Reshaping an antibody against Fumarase D

The target is Fumarase D from Enterobacterales: MPQQNDFSEAKAICNEIGGAVLEVLGRKRALSVQSLIDIIEEARAGNFIYTVERKQRMERAVYILKKFIQP

The starting antibody Fv, numbered sequentially along each chain: VH: QVQLQQSGPRLVRPSQTLSLTCAISGDTSNTGSYYWSWIRQSPSRGLEWLGRTLLTDSGANDYAVSVKSRITVNPDTSRNQFTLQLNSVTPEDTALYYCARSPGFYGEYANAFDYWGQGTLVTVSS VL: QSALTQPASVSGSPGQSITISCTGTSSDIGFWNFVSWYQQHPDKAPKVLLYEVSKRPSGVSSRFSGSKSGNTASLTISGLQAEDQADYHCSSLASITTTVFGGGTKLTVL

Predicted starting complex, target first:
């Protein structure tokens, strides 16, 4: 039975993507779907510890973004 | 784990340039993904963020408005270090200077300073 | 003068709770939820206690908690202990690329 907070995971994934946008802009890089993916993947590779939940959100954010890159 | 080791002169005369170096050791595998800042501390102003760079060949520099006209932060990727240059110093620039790391919006301590150097007390006087 | 205003000093007795405030403008602290708190013992570099307003790094006691309402962030230390005697600093994003600090608070444990 769904709870009223079932959308908190979706908002958390949106926050990961929003954070990537801000990071791309802060690094003064061109904004694109690919640069968003690159930022999130660099962050996963470069940090000591993320919670399991945050790692999952970062992975899901990349998964969503990859659907908008043309083969 | 990283360690930040500071070096540079402790006495600088007015109108000269203050120069400090921060060397990064330990786990240096992704130093280019972090921001590297200079922060100073004085009794009258407390902690004061001065500026930052990415540790990449091109950098990506941002400076506090209060020092923007006099400051340069230079990355040196080949030595895993970065420098502070603060021009035209006055006695008001006397402070304890720290270097520090931040992951930006990503990383465990987003937009916080998770590792700090040991501090260098720089005195500006005749 | 610091962009963020903290009380210059706060005191409390062992076992009590104390709160340290950190106040700024909407642009310096109100807009963002990226407030950090640092503990600094004498002759030591600052050490992060909290980030993103209320998140604790691994190894930081649950006696340290944080909150933010409008333009004011707060650090609360419960069950005050002698080793909590230190300086405490707040910081906040002021833009996507810049950070501001408070003037610092000296905590005395009586």

Every structure and binding outcome here comes from computation, not from experiment.

What does heavy S33D+Y34L do? Heavy Ser33 hydrogen-bonds through its backbone to target Arg27, while heavy Tyr34 grazes target Asn47 and Phe48. Predicted affinity hardly moves, so the starting design remains the template, the best so far. The leucine rests on Phe48, and the aspartate adds a salt bridge to Arg27, perhaps offset by repulsion from target Glu42.

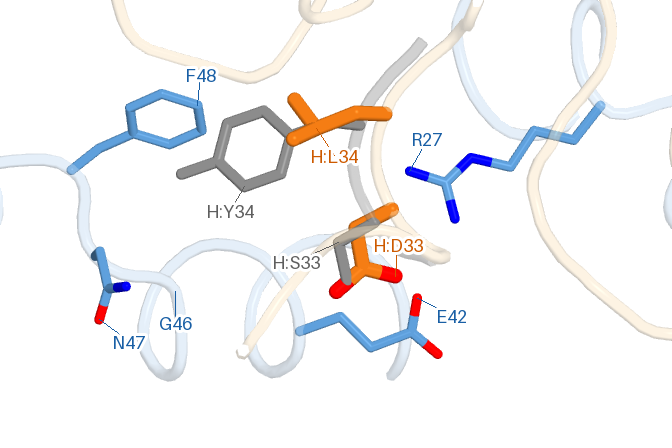
Heavy S33D+Y34L, with old side chains gray, new ones orange, and target residues including Arg27, Glu42 and Phe48 blue. The close-ups each come from a single predicted structure, whose polar contacts are dashed; the text follows the consensus of the predictions, so the two can differ.

How about heavy E108Y + light I96L, where the old residues touch target Ile49 and Leu25, respectively? No real change is predicted. The tyrosine keeps Ile49, and the leucine also reaches target Leu22 and Gly26, apparently to little effect.

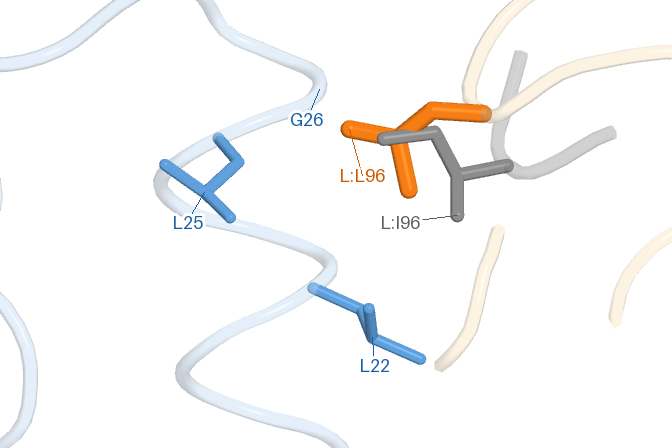
Light I96L beside target Leu22, Leu25 and Gly26.

What happens with heavy G107L, replacing a glycine whose backbone bonds to target Arg54? A predicted gain makes this mutant the template. The leucine lies against target Ala43 and Phe48, and heavy Glu108 forms a salt bridge with Arg54. Burying nonpolar surface probably helps outweigh the hydrogen bonds lost here and elsewhere.

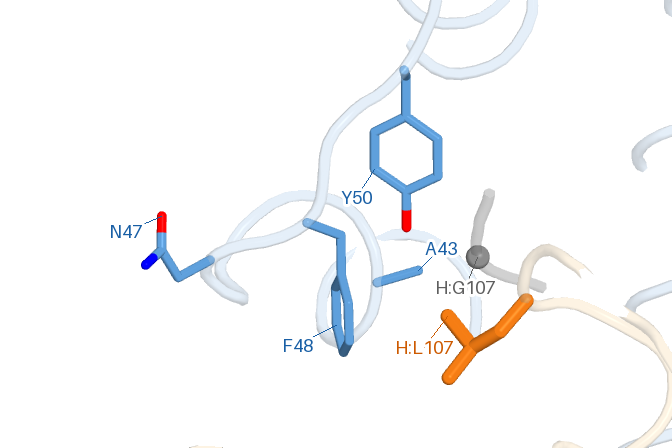
Heavy G107L among target Ala43, Asn47, Phe48 and Tyr50.

Where does heavy S29R+L107F+E108K lead? Heavy Ser29 has no lasting contact, Leu107 covers target Ala43 and Phe48, and heavy Glu108 pairs with target Arg54. The trio is expected to enhance affinity and is carried forward. The arginine meets target Asn47, the phenylalanine adds target Glu23 and Glu42, and the lysine gives up the salt bridge. The broad ring may fill the site better, though no single replacement can take the credit.

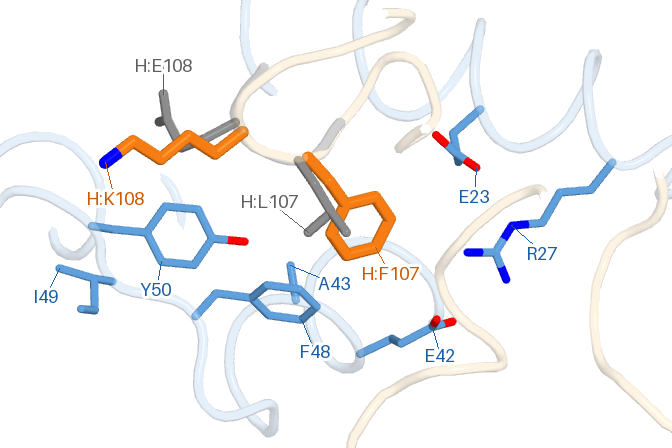
Heavy L107F+E108K near target Glu23, Glu42, Ala43, Phe48 and Ile49.

Does heavy A60G matter, given that the alanine leans on target Arg27? Predicted affinity holds level, and the template stands. That contact disappears, but a new backbone hydrogen bond from heavy Gly59 to target Arg29 may compensate.

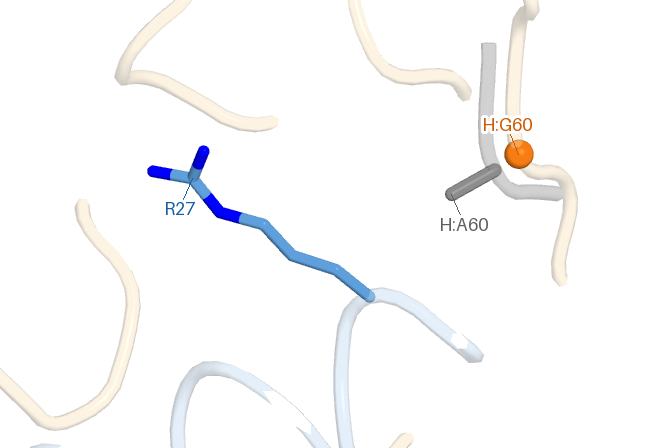
Heavy A60G beside target Arg27.

What of heavy G32D, at a glycine that skims target Arg27 and Glu42? The result is a predicted loss. The aspartate only brushes Arg27, and the contacts offer no clear explanation, though an acid near Glu42 could be unwelcome.

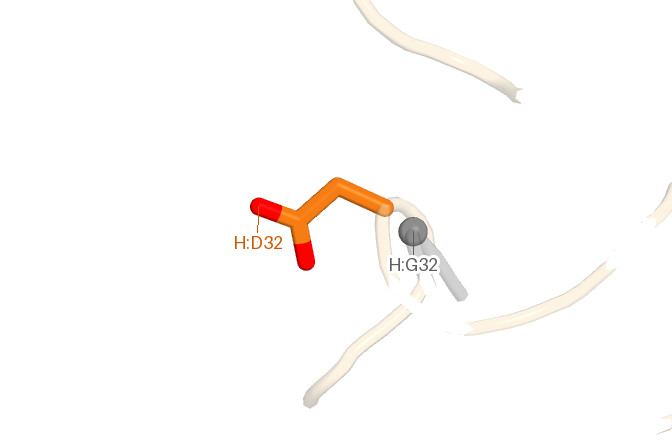
Heavy G32D, with no target residue close enough to draw.

How does heavy Y106F fare? The tyrosine hydrogen-bonds to target Glu16 and nestles among helical residues including Ala20, Ile39, Ile40 and Met58. Removing its hydroxyl is expected to reduce affinity. Phenylalanine keeps most of the packing but loses the Glu16 bond, suggesting that this largely nonpolar site also rewards a polar tip.

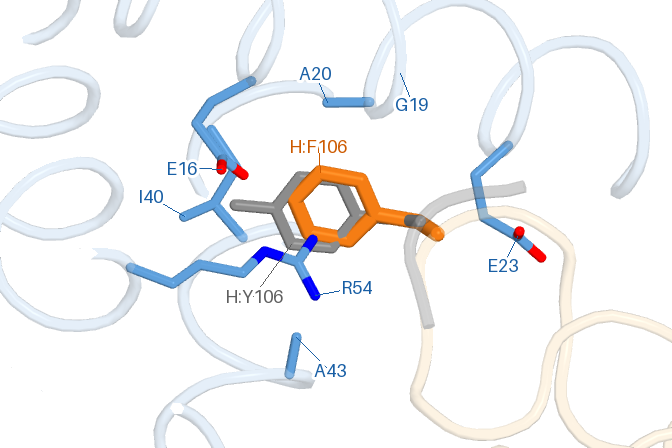
Heavy Y106F among target Glu16, Ala20, Glu23 and Ile40.

What follows from heavy Y34F+Y35N+L54F? In order, the old residues touch target Phe48, bond to the backbone of target Gly26 and Arg27, and rest on Arg27. Predicted affinity falls. Both phenylalanines keep their predecessors' partners, while the asparagine has no stable contact, making the removal of heavy Tyr35 a plausible but unisolated cause.

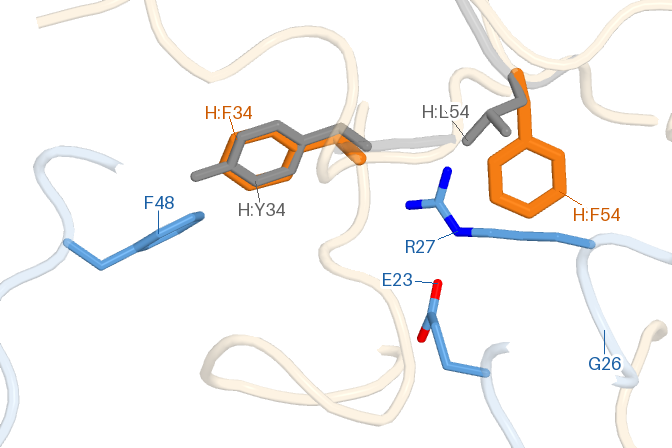
Heavy Y34F+L54F with target Glu23, Gly26, Arg27 and Phe48.

And heavy D27F+N30S+S33N? Heavy Asp27 and Ser33 hydrogen-bond to target Asn47 and Glu42, respectively, and heavy Asn30 sits against target Phe48. This mutant brings a predicted loss. All three new side chains make only glancing contact, so the loop probably fits its polar partners less well.

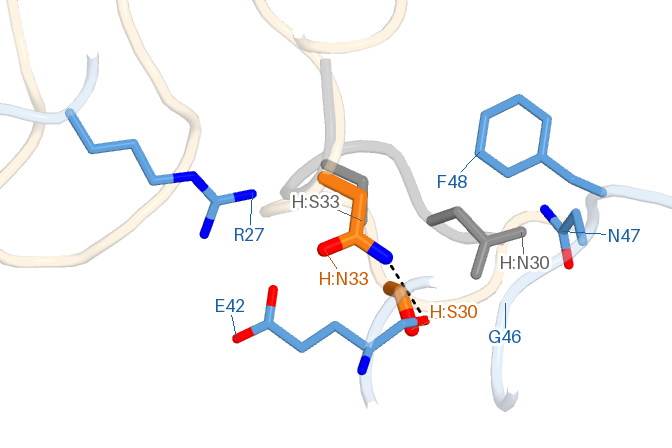
Heavy N30S+S33N near target Arg27, Glu42, Gly46 and Phe48.

What comes of heavy N30G+Y106F+F107Y? Heavy Asn30 and Phe107 both touch target Phe48, while heavy Tyr106 lies against the helices and bonds to target Glu16. The predicted loss is large. The mutant cannot be placed reliably on the target, so its contacts are unknown. The other replacements may compound the cost already seen for Y106F.

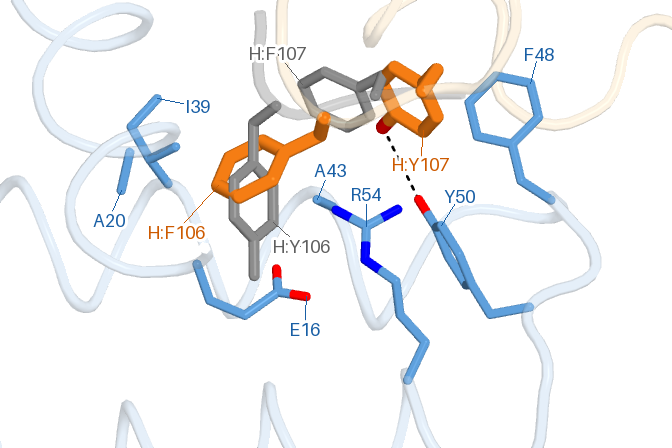
Heavy Y106F+F107Y with target Glu16, Ala43, Phe48 and Arg54.

What if heavy A60W replaces the alanine beside target Arg27? It is expected to reduce affinity. Tryptophan settles against target Lys28 instead. Since glycine is tolerated, this position seems to suit small residues.

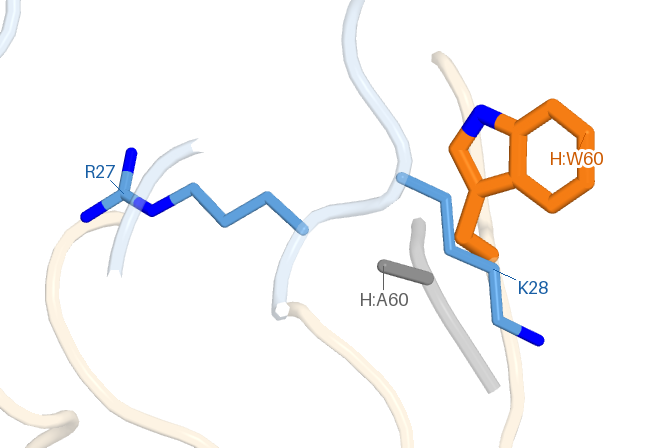
Heavy A60W beside target Arg27 and Lys28.

How does heavy Y35K+F105H compare? Heavy Tyr35 bonds to the target backbone at Gly26 and Arg27, and heavy Phe105 covers target Leu22 while its backbone bonds to Glu23. Predicted affinity drops sharply, and no trustworthy binding arrangement emerges. A positive charge near Arg27 and a more polar ring beside Leu22 could both contribute.

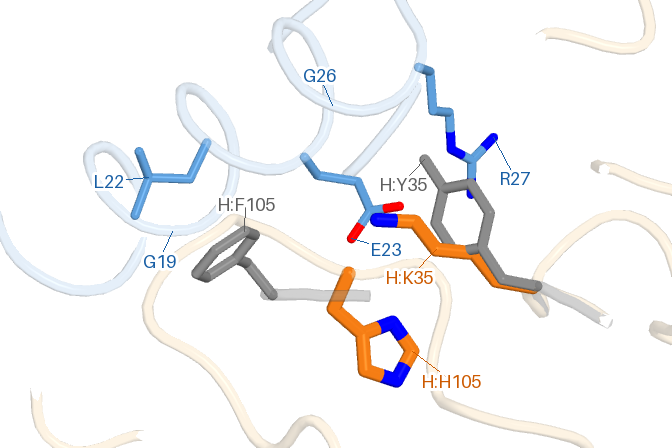
Heavy Y35K+F105H laid onto the template's pose, near target Leu22, Glu23, Gly26 and Arg27.

Does heavy Y34W make a difference where tyrosine meets target Phe48? The prediction is essentially unchanged, and the template stays. Tryptophan keeps that contact, as leucine and phenylalanine do, so various hydrophobic side chains appear to serve.

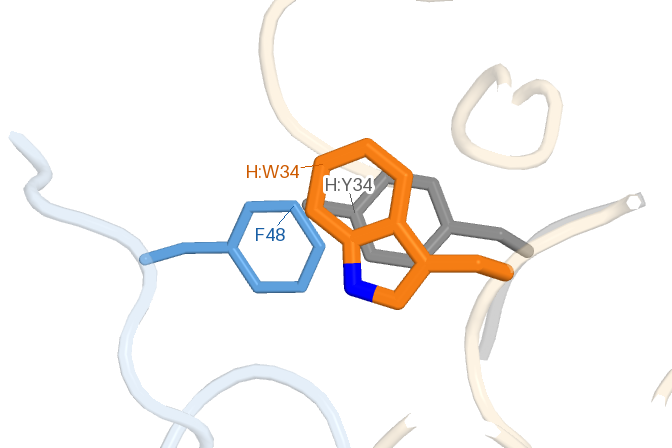
Heavy Y34W beside target Phe48.

What does heavy R29Q+A110P bring? The arginine lies against target Asn47, while the alanine has no consistent partner. The pair gives a predicted gain and enters the template. Glutamine hydrogen-bonds to Asn47 and the heavy Phe107 backbone to target Tyr50, although heavy Tyr35 loses its bonds. Proline stays off the target but may stiffen its loop, so either replacement could be responsible.

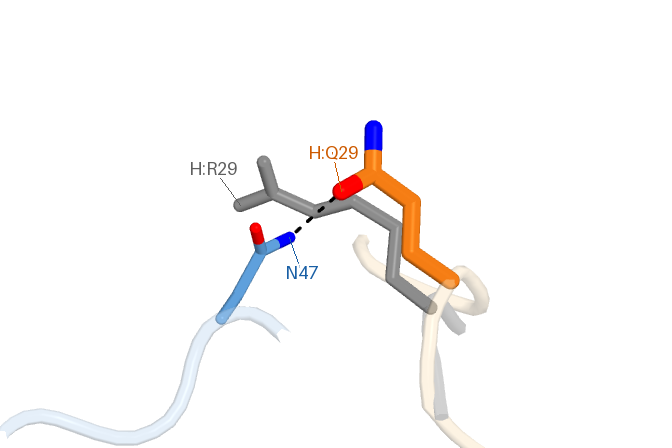
Heavy R29Q beside target Asn47.

How about heavy N30Y+S33H? The asparagine bonds to the backbone of target Asn47, the serine bonds to target Glu42, and both touch target Phe48. This mutant is expected to reduce affinity greatly. Tyrosine rests on target Gly46 and Asn47, and the histidine backbone bonds to target Arg27, but the earlier bonds and Phe48 contacts vanish. The rings are probably too bulky here.

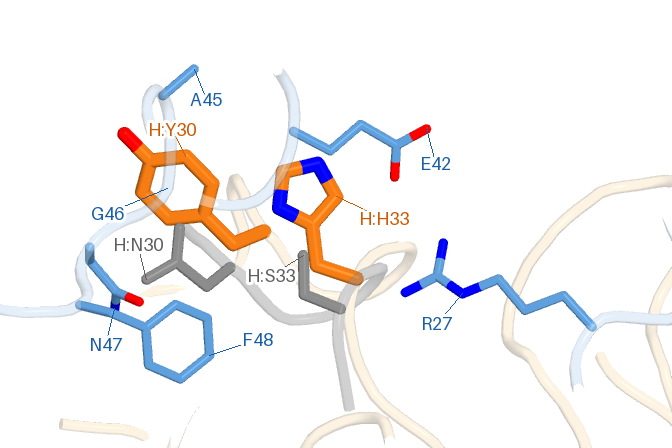
Heavy N30Y+S33H near target Arg27, Glu42, Asn47 and Phe48.

What results from heavy D27A+Y35W + light I96R? The aspartate grazes target Asn47, the tyrosine skims target Glu23, Gly26 and Arg27, and the isoleucine rests on target Leu25. Predicted affinity is about the same, leaving the template in place. Alanine and arginine find no lasting partners, which tryptophan's packing against Gly26 may offset.

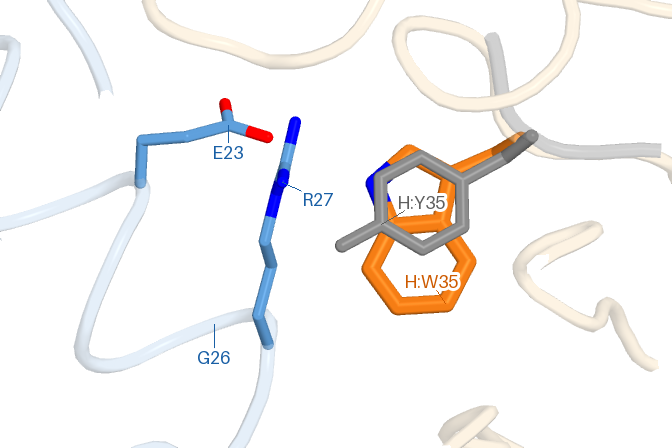
Heavy Y35W beside target Glu23, Gly26 and Arg27.

The best design overall carries heavy S29Q+G107F+E108K+A110P, with a confidently modelled interface and a large predicted gain over the start: VH: QVQLQQSGPRLVRPSQTLSLTCAISGDTQNTGSYYWSWIRQSPSRGLEWLGRTLLTDSGANDYAVSVKSRITVNPDTSRNQFTLQLNSVTPEDTALYYCARSPGFYFKYPNAFDYWGQGTLVTVSS VL: QSALTQPASVSGSPGQSITISCTGTSSDIGFWNFVSWYQQHPDKAPKVLLYEVSKRPSGVSSRFSGSKSGNTASLTISGLQAEDQADYHCSSLASITTTVFGGGTKLTVL

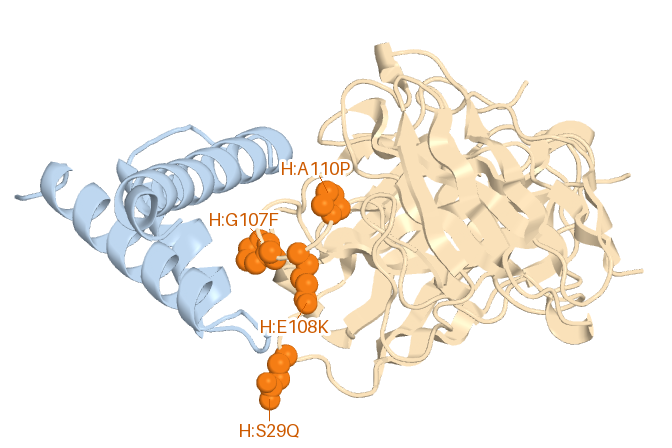
The final complex, with the target pale blue, the binder pale orange and side chains that differ from the start as orange spheres.

The predictions favor an aromatic core in the third heavy-chain binding loop. Heavy Phe105 covers target Leu22, heavy Tyr106 packs against the helices while bonding to target Glu16, and a large hydrophobic residue at heavy 107 spans target Ala43 and Phe48. Single replacements support the hydroxyl at 106 and nonpolar bulk at 107.

Around that core, they favor modest polar side chains: heavy Gln29 and Asn30 for target Asn47, and heavy Ser33 for target Glu42. Heavy 35 seems to prefer an aromatic ring, while heavy 34 and light 96 look more permissive, though most of this evidence comes from combined replacements. The predictions argue against aspartate at heavy 32, bulk at heavy 60, rings at heavy 30 and 33 together, and removing the hydroxyl of heavy Tyr106.